# An antibody Fv against an acyl carrier protein

The surface covered by this binder has two kinds of chemistry side by side: an acidic stretch rich in aspartate, and a greasy patch of phenylalanine, leucine and valine. It belongs to an acyl carrier protein from Paracoccaceae, and the sequence may represent just one domain. Nothing here was measured, and every structure and effect on binding comes from a structure prediction model.

Target sequence: MLSAESIAELFSSVLGLDCDPDDSFFDLGGDSLSAVTLMTRLSALAGQPLPVSLLLDCQSPAELAAYLRSAPQVAGV

Starting Fv: VH: EVKLEESGGGLVQPGGSMKLSCAASGFIFSRQIMDWVRQSPEKGLEWVAEIFPKLFGVAIHYAESVKGRFTVSRDDSKSSVYLQMNSLRAEDTGIYYCSGRPFRYWGQGTLVTVSA VL: QVVLTQSPGIMSASPGEKVTITCSASSSVYRMYWFQQKPGTSPKLWIYSTKKLASGVPARFRGSGSGTSYSLTISRMEAEDAATYYCQQRSPFSRTFGGGTKLEIK

Here is the predicted structure of the unmutated complex.
Amino acid sequence: MLSAESIAELFSSVLGLDCDPDDSFFDLGGDSLSAVTLMTRLSALAGQPLPVSLLLDCQSPAELAAYLRSAPQVAGV
Amino acid sequence: EVKLEESGGGLVQPGGSMKLSCAASGFIFSRQIMDWVRQSPEKGLEWVAEIFPKLFGVAIHYAESVKGRFTVSRDDSKSSVYLQMNSLRAEDTGIYYCSGRPFRYWGQGTLVTVSA
Amino acid sequence: QVVLTQSPGIMSASPGEKVTITCSASSSVYRMYWFQQKPGTSPKLWIYSTKKLASGVPARFRGSGSGTSYSLTISRMEAEDAATYYCQQRSPFSRTFGGGTKLEIK
Repeated sequence: MLSAESIAELFSSVLGLDCDPDDSFFDLGGDSLSAVTLMTRLSALAGQPLPVSLLLDCQSPAELAAYLRSAPQVAGV
Repeated sequence: EVKLEESGGGLVQPGGSMKLSCAASGFIFSRQIMDWVRQSPEKGLEWVAEIFPKLFGVAIHYAESVKGRFTVSRDDSKSSVYLQMNSLRAEDTGIYYCSGRPFRYWGQGTLVTVSA
Repeated sequence: QVVLTQSPGIMSASPGEKVTITCSASSSVYRMYWFQQKPGTSPKLWIYSTKKLASGVPARFRGSGSGTSYSLTISRMEAEDAATYYCQQRSPFSRTFGGGTKLEIK
């Protein structure tokens, strides 16, 4: 189970900045390359494919954590 | 060295149209979210529009004050972002900047004057 | 849209004085951003994500706040800090700036 705090650590690792759970990826300087890196690593940690476009709707660690809690396990879909 | 250069400003009558350009260098433009911001003595800084990279389907958002009249676009092969301004009003007068998210890169601006 | 109201509009401070500039939002926002602008130049990102200093910003600057109430504080005014400061909010599909605070040195 991925918490907002653990996703914020992932944001920090990818962006090289200290990131809080409410920080928007793009407001901290996220770009296409860092978005792909982030979502590739997040997909692996979550055990399911997460499209990069999800970041348009869930830009913060808290929003991503909430999405993952509410989304059904979609392995194979 | 990052460089953003706006051009295309000038004098235009109310109801007229104008297209601004912003040429970028010194960074990988195709990865970058780009914004237009304008400034006037009366209203200070005003965000105008954002345009996302192609990876995000070129998502575009506008300030309410310009929605329906302004169109932002990008051409990654030319490292350029554009602002098409239609139905111009006196209150659109100002210096127009292009900026790279998170608003760290700014050009010097181009002046747009909407006056009869 | 979220309206940001900065206070004061203009102020003066002597070297060494503590300066506080406020930014009030018409509705709750997640983070506040601050820009410095000197005459004849483009704005510079100064404070991001409410409290984090942009590269090169002196440690005497501090950002704080939450919800609808935010501030930029200079612990000890220096002559080089004279500038106009703008707050900015960034909601998912909108960005708005405050009207600015012109800070002058006495």

HC and LC denote the heavy and light chains, each numbered sequentially rather than by an antibody scheme. At the start, HC I33, F52, L55 and F56 cover the patch formed by target F26, V52 and L56, while LC R31, K52 and R90 pair with target aspartates. A script chooses the swaps, and each variant is built from and compared with the incumbent, the best design so far.

## LC S49Y

LC S49Y is predicted to weaken binding sharply. The serine, in CDR-L2, hydrogen-bonds to target D23, whereas the tyrosine variant cannot be placed reliably on the target. Tyrosine keeps a hydroxyl but holds it much farther out, so the site probably lacks room for the ring.

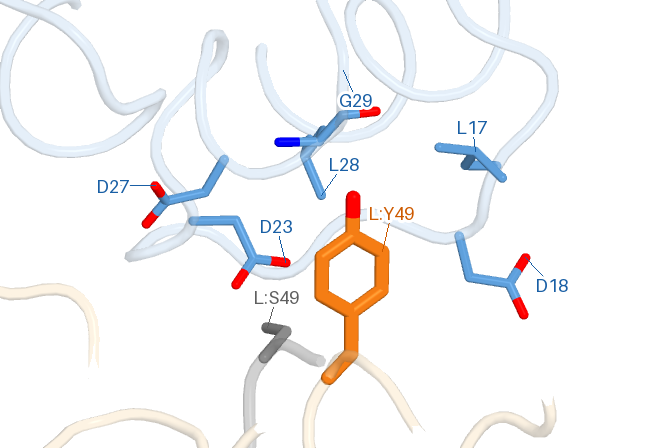
LC S49Y near target D23, D27 and L28, with the old side chain gray, the new one orange and target residues blue. Throughout, dashed lines are the polar contacts of just the one model drawn; the description keeps to bonds found in a majority of the models.

## HC R31K

The predicted effect of HC R31K is strongly negative. This CDR-H1 arginine lies against target D31, S32 and L33, and its backbone hydrogen-bonds to that of S32. With lysine, no dependable binding mode emerges. The contacts do not explain why a swap that preserves charge costs so much.

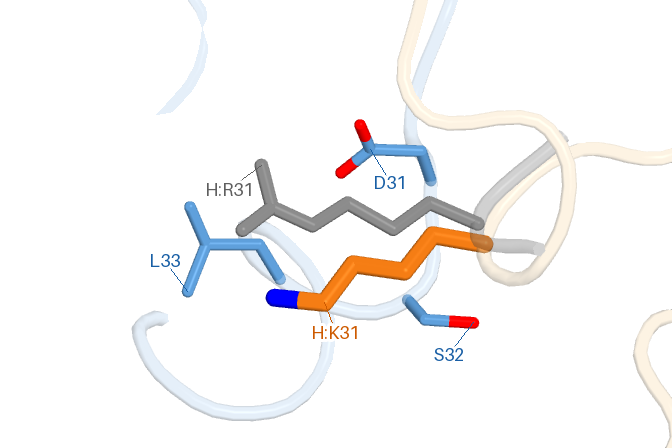
HC R31K, overlaid on the earlier pose, beside target D31, S32 and L33.

## HC F56N

HC F56N has a large negative predicted effect. The CDR-H2 phenylalanine rests on target F26, V52 and L56, and with asparagine the model finds no convincing complex. A small polar amide is presumably a poor cover for this hydrophobic patch.

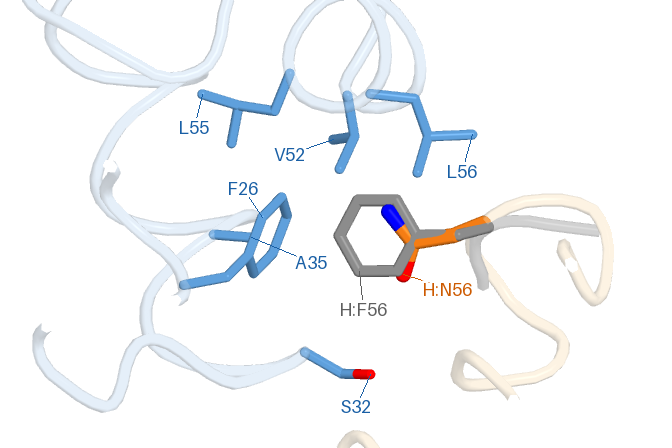
HC F56N, overlaid on the earlier pose, among target F26, V52 and L56.

## HC R31W/L55T/R101W

Together, HC R31W/L55T/R101W are predicted to weaken binding greatly. The swaps put bulky rings at HC 31, beside target D31 through L33, and at HC 101, a CDR-H3 position with no persistent contact. They also shorten the leucine that touches target S32 and V52. The resulting placement is unreliable, and no single swap can be blamed.

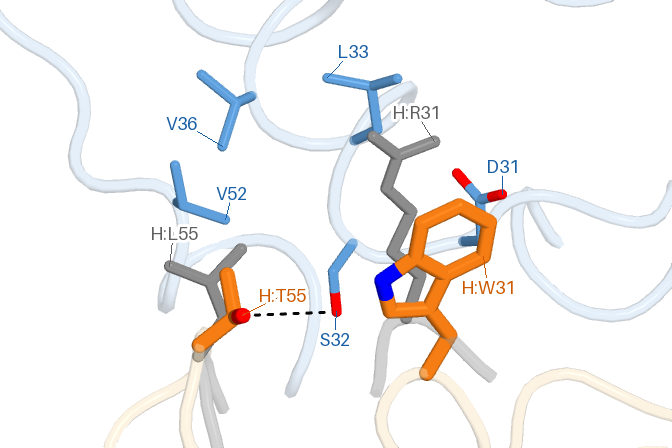
HC R31W/L55T with target D31, S32, L33 and V52.

## HC F52L with LC Y33W/R90L

For HC F52L with LC Y33W/R90L, the predicted effect is severely negative. In the incumbent, HC F52 covers target F26 and L56, while LC Y33 and R90 meet target D27, the arginine through a salt bridge. The variant has no trustworthy pose. Losing the ring, losing the charge or enlarging the tyrosine could each contribute.

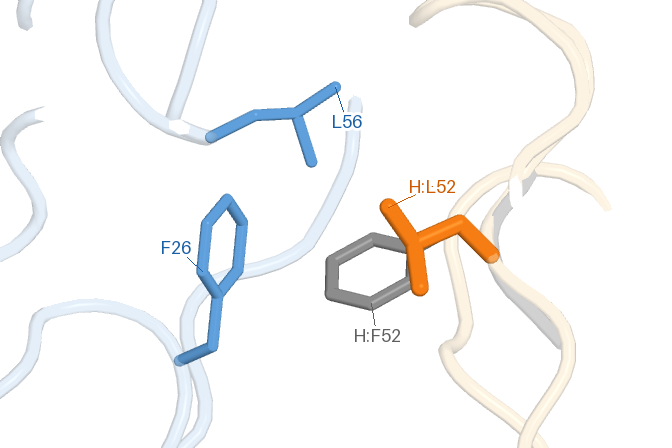
HC F52L, overlaid on the earlier pose, next to target F26 and L56.

## LC Y48T

LC Y48T is predicted to weaken binding. Although a framework residue, the tyrosine leans on target L28, a contact that threonine appears too short to keep. Across the interface, HC P53 replaces HC R31 against target S32. The incumbent remains the starting design.

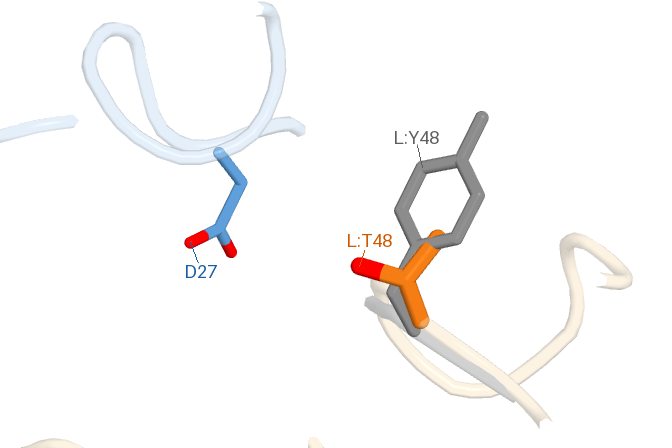
LC Y48T near target D27, with the old binder overlaid on the new pose.

## LC P92K

The predicted effect of LC P92K is positive. The CDR-L3 proline has no lasting contact, but lysine forms a salt bridge with target E63 and a hydrogen bond to the backbone of target D57. Its long, charged side chain probably helps by reaching previously unused partners. This variant becomes the incumbent.

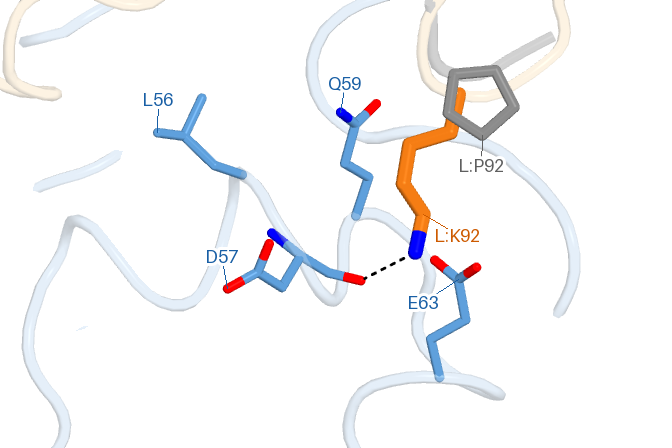
LC P92K with target L56, D57, Q59 and E63.

## HC F52P with LC R31E/Y48F

HC F52P with LC R31E/Y48F is predicted to weaken binding substantially. HC 52 keeps target L56 but loses F26. LC 31, in CDR-L1, gives up its salt bridges to target D20 and D23 and sets a negative charge near D27. LC 48 moves from target L17 and L28 to D27 as the whole binder shifts. Charge repulsion is a plausible cause, though it is not tested alone.

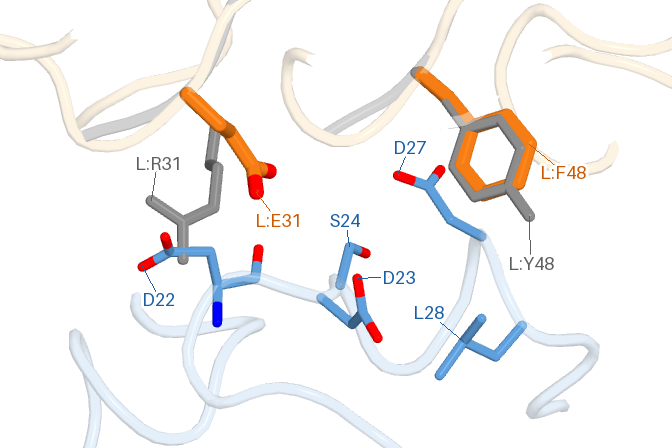
LC R31E/Y48F near target D23, D27 and L28, with the old binder overlaid on the new pose.

## HC R31Q/P102A with LC K52N

The combination of HC R31Q/P102A and LC K52N is predicted to strengthen binding. Glutamine at HC 31 gives up target L33 but stays against D31, lies on S32 and adds a backbone hydrogen bond there. HC 102, in CDR-H3, goes from grazing target F26 to resting on D27. LC 52 loses its hydrogen bond to the backbone of target D18.

Elsewhere, HC R104 moves its hydrogen bond from the backbone of target D27 to that of L28, and LC R90 loses its salt bridge. A closer fit around target S32 may outweigh the losses, but the credit belongs to the set. All three swaps enter the incumbent.

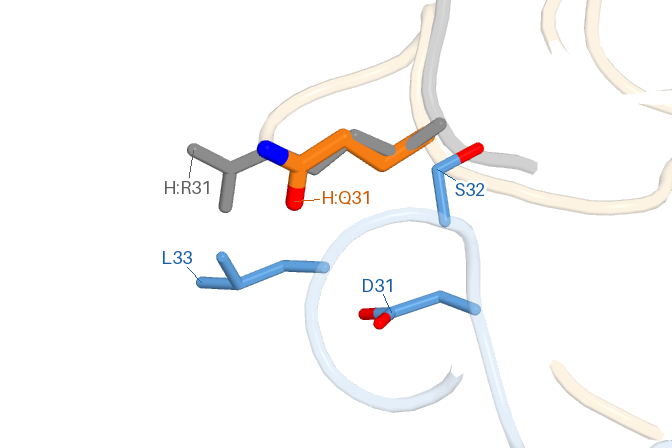
HC R31Q against target D31, S32 and L33.

## HC A102P with LC R31K/Y48W

HC A102P with LC R31K/Y48W has a negative predicted effect. The restored proline touches target F26 as well as D27, and LC K31 keeps the salt bridges to target D20 and D23. LC W48 retains target L28 but loses L17, while HC Q31 loses its added hydrogen bond to target S32. These losses may matter, but this variant alone cannot separate the swaps.

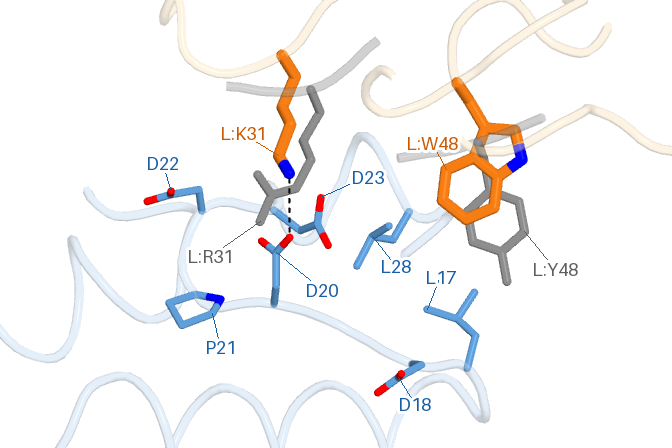
LC R31K/Y48W among target L17, D20, D23 and L28.

## LC R31K

By itself, LC R31K is predicted to strengthen binding. Lysine preserves the salt bridges to target D20 and D23, and now nestles against D22 and D23 rather than D20. Its compact charged tip may fit this acidic loop better, even though HC Q32 and R101 lose some contact with the target. The variant becomes the incumbent, and the previous setback points to HC A102P, LC Y48W or both.

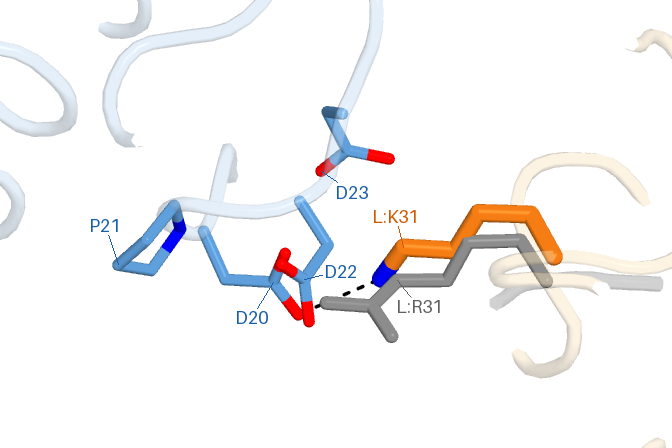
LC R31K beside target D20, D22 and D23.

## HC I28T

The predicted effect of HC I28T is neutral. Neither side chain at this CDR-H1 position stays in touch with the target, which likely explains the indifference. The incumbent keeps isoleucine.

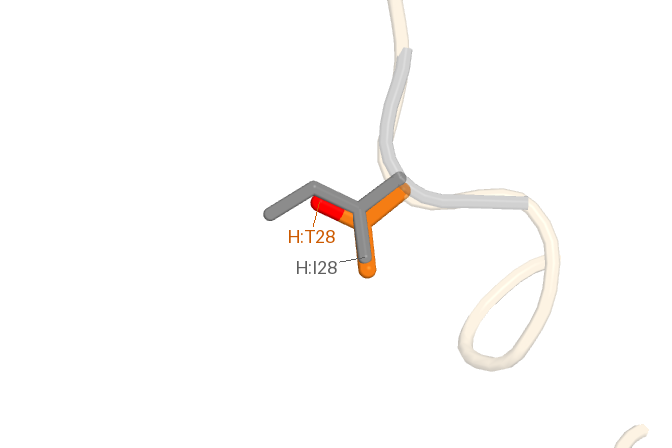
HC I28T, with no target residue close enough to be drawn.

## HC Q31L with LC K51S/F93Y

HC Q31L with LC K51S/F93Y leaves predicted binding about the same. Leucine retains the backbone hydrogen bonds to target S32 and also reaches L33. LC 51 stays clear of the target, and LC 93 only brushes the area around target L56 with either ring. Glutamine's amide therefore seems dispensable, at least in this combination. None of the swaps is kept.

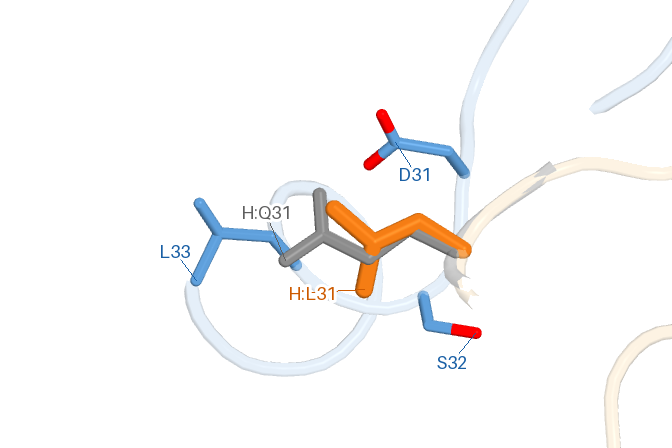
HC Q31L alongside target D31, S32 and L33.

## HC F56R

HC F56R is predicted to weaken binding drastically. The incumbent's ring contacts target F26, A35, V52 and L56, and with arginine the model cannot settle on a placement. As asparagine fails here too, the site seems to need a nonpolar face, which a long charged side chain cannot supply.

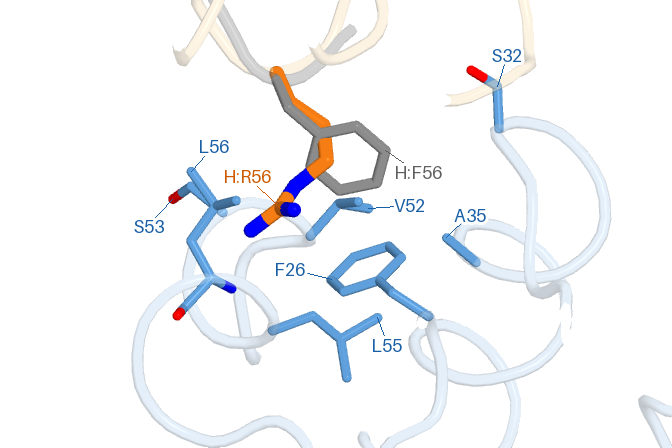
HC F56R, overlaid on the earlier pose, among target F26, A35, V52 and L56.

## LC R95K

For LC R95K, the predicted effect is negligible. The CDR-L3 arginine forms a salt bridge with target D27 that lysine does not maintain, and HC Q31 also loses a hydrogen bond to target S32. The bridge may be worth little because other binder residues already surround D27. The incumbent stands.

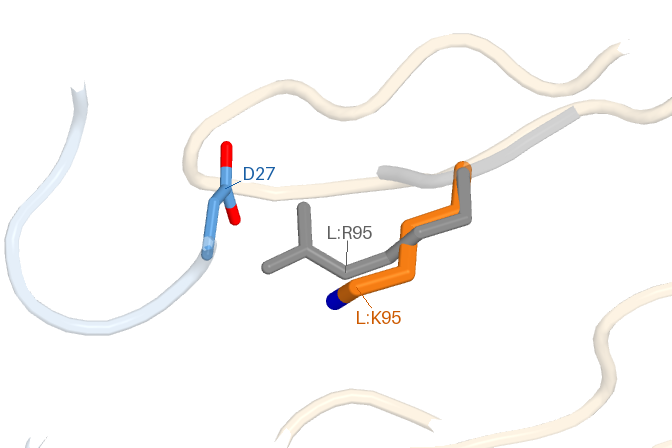
LC R95K near target D27.

## HC Q31G/I33D/F52Y

The predicted effect of HC Q31G/I33D/F52Y is negative. Glycine keeps only the backbone-to-backbone hydrogen bond with target S32, and aspartate abandons the isoleucine's contact with target F26. Tyrosine preserves the ring contacts with target F26 and L56 and adds a hydrogen bond to Q59. Lost packing in CDR-H1 plausibly outweighs that addition, though the individual effects are unresolved.

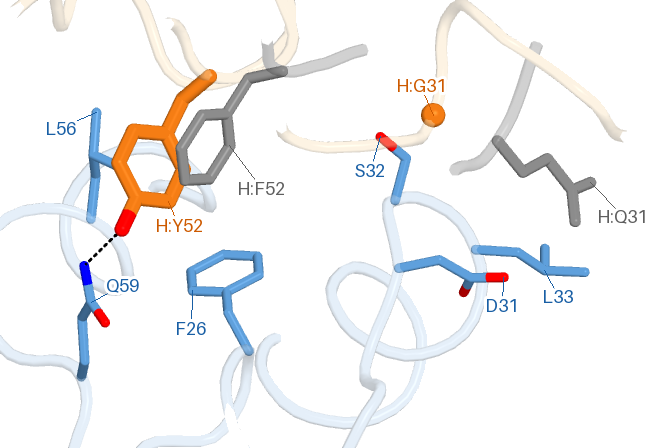
HC Q31G/F52Y with target F26, S32, L56 and Q59.

## LC R90K

LC R90K is predicted to weaken binding. The CDR-L3 arginine lies along target D27 and hydrogen-bonds to its backbone. Lysine instead forms a salt bridge with D27 and a hydrogen bond to target Q59. Meanwhile, LC K92 loses its bridge to target E63, and HC R104 slips from the backbone of target L28 to that of D27. The new local contacts apparently fail to repay what is disturbed around them.

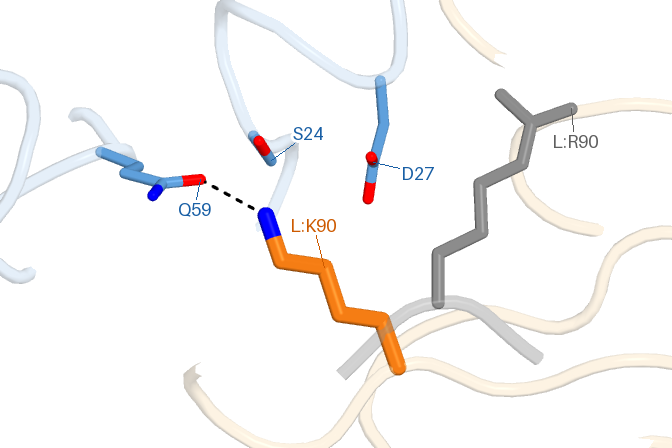
LC R90K with target S24, D27 and Q59.

## HC S30M/L55A/R101S

HC S30M/L55A/R101S carries a negative predicted effect. HC 30 and 101 merely skim target S32 and G29, respectively, both before and after. Alanine at HC 55, however, loses target V52 and hardly reaches S32. HC P53 and F56 close in on S32 while HC Q31 loosens its hold. The missing leucine is the likeliest cause, although no variant isolates it.

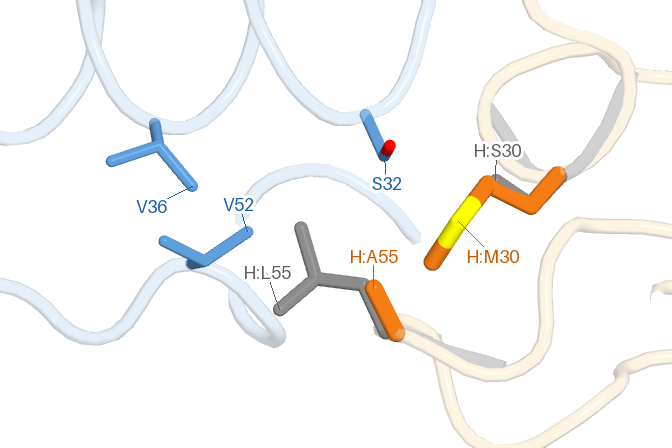
HC S30M/L55A near target S32, V36 and V52.

## The final design

The best design carries HC R31Q/P102A and LC R31K/K52N/P92K. It is predicted to bind far more strongly than the start, and its interface is modelled with confidence.

Final Fv: VH: EVKLEESGGGLVQPGGSMKLSCAASGFIFSQQIMDWVRQSPEKGLEWVAEIFPKLFGVAIHYAESVKGRFTVSRDDSKSSVYLQMNSLRAEDTGIYYCSGRAFRYWGQGTLVTVSA VL: QVVLTQSPGIMSASPGEKVTITCSASSSVYKMYWFQQKPGTSPKLWIYSTKNLASGVPARFRGSGSGTSYSLTISRMEAEDAATYYCQQRSKFSRTFGGGTKLEIK

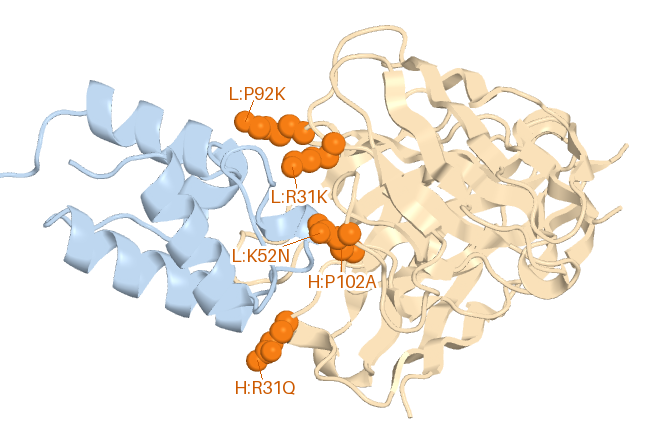
The final complex, with the target pale blue, the binder pale orange and side chains that differ from the start as orange spheres.

## What the target wants

Over target F26, A35, V52 and L56, the predictions favor nonpolar cover. The clearest case is phenylalanine at HC 56, where both polar replacements are very costly. An aromatic ring at HC 52, isoleucine at HC 33 and leucine at HC 55 complete the patch, though their support comes from combined swaps. At target S32, the favored arrangement is backbone hydrogen bonding from HC 31, with glutamine or possibly leucine lying alongside. Lysine there is disfavored.

On the acidic side, the predictions favor positive charges chosen by position: lysine at LC 31 for target D20 and D23, lysine at LC 92 for target E63 and the backbone of D57, and arginine at LC 90 for target D27. LC 95 accepts either residue. They also favor a small serine at LC 49 beside target D23 and tyrosine at LC 48 against target L17 and L28.

The changes to avoid are polar side chains on the greasy patch, bulk at LC 49, a short side chain at LC 48 and, probably, negative charge facing the aspartates. Arginine and lysine should not be assumed interchangeable, since the same swap is predicted to help at one position, harm at another and make no difference at a third.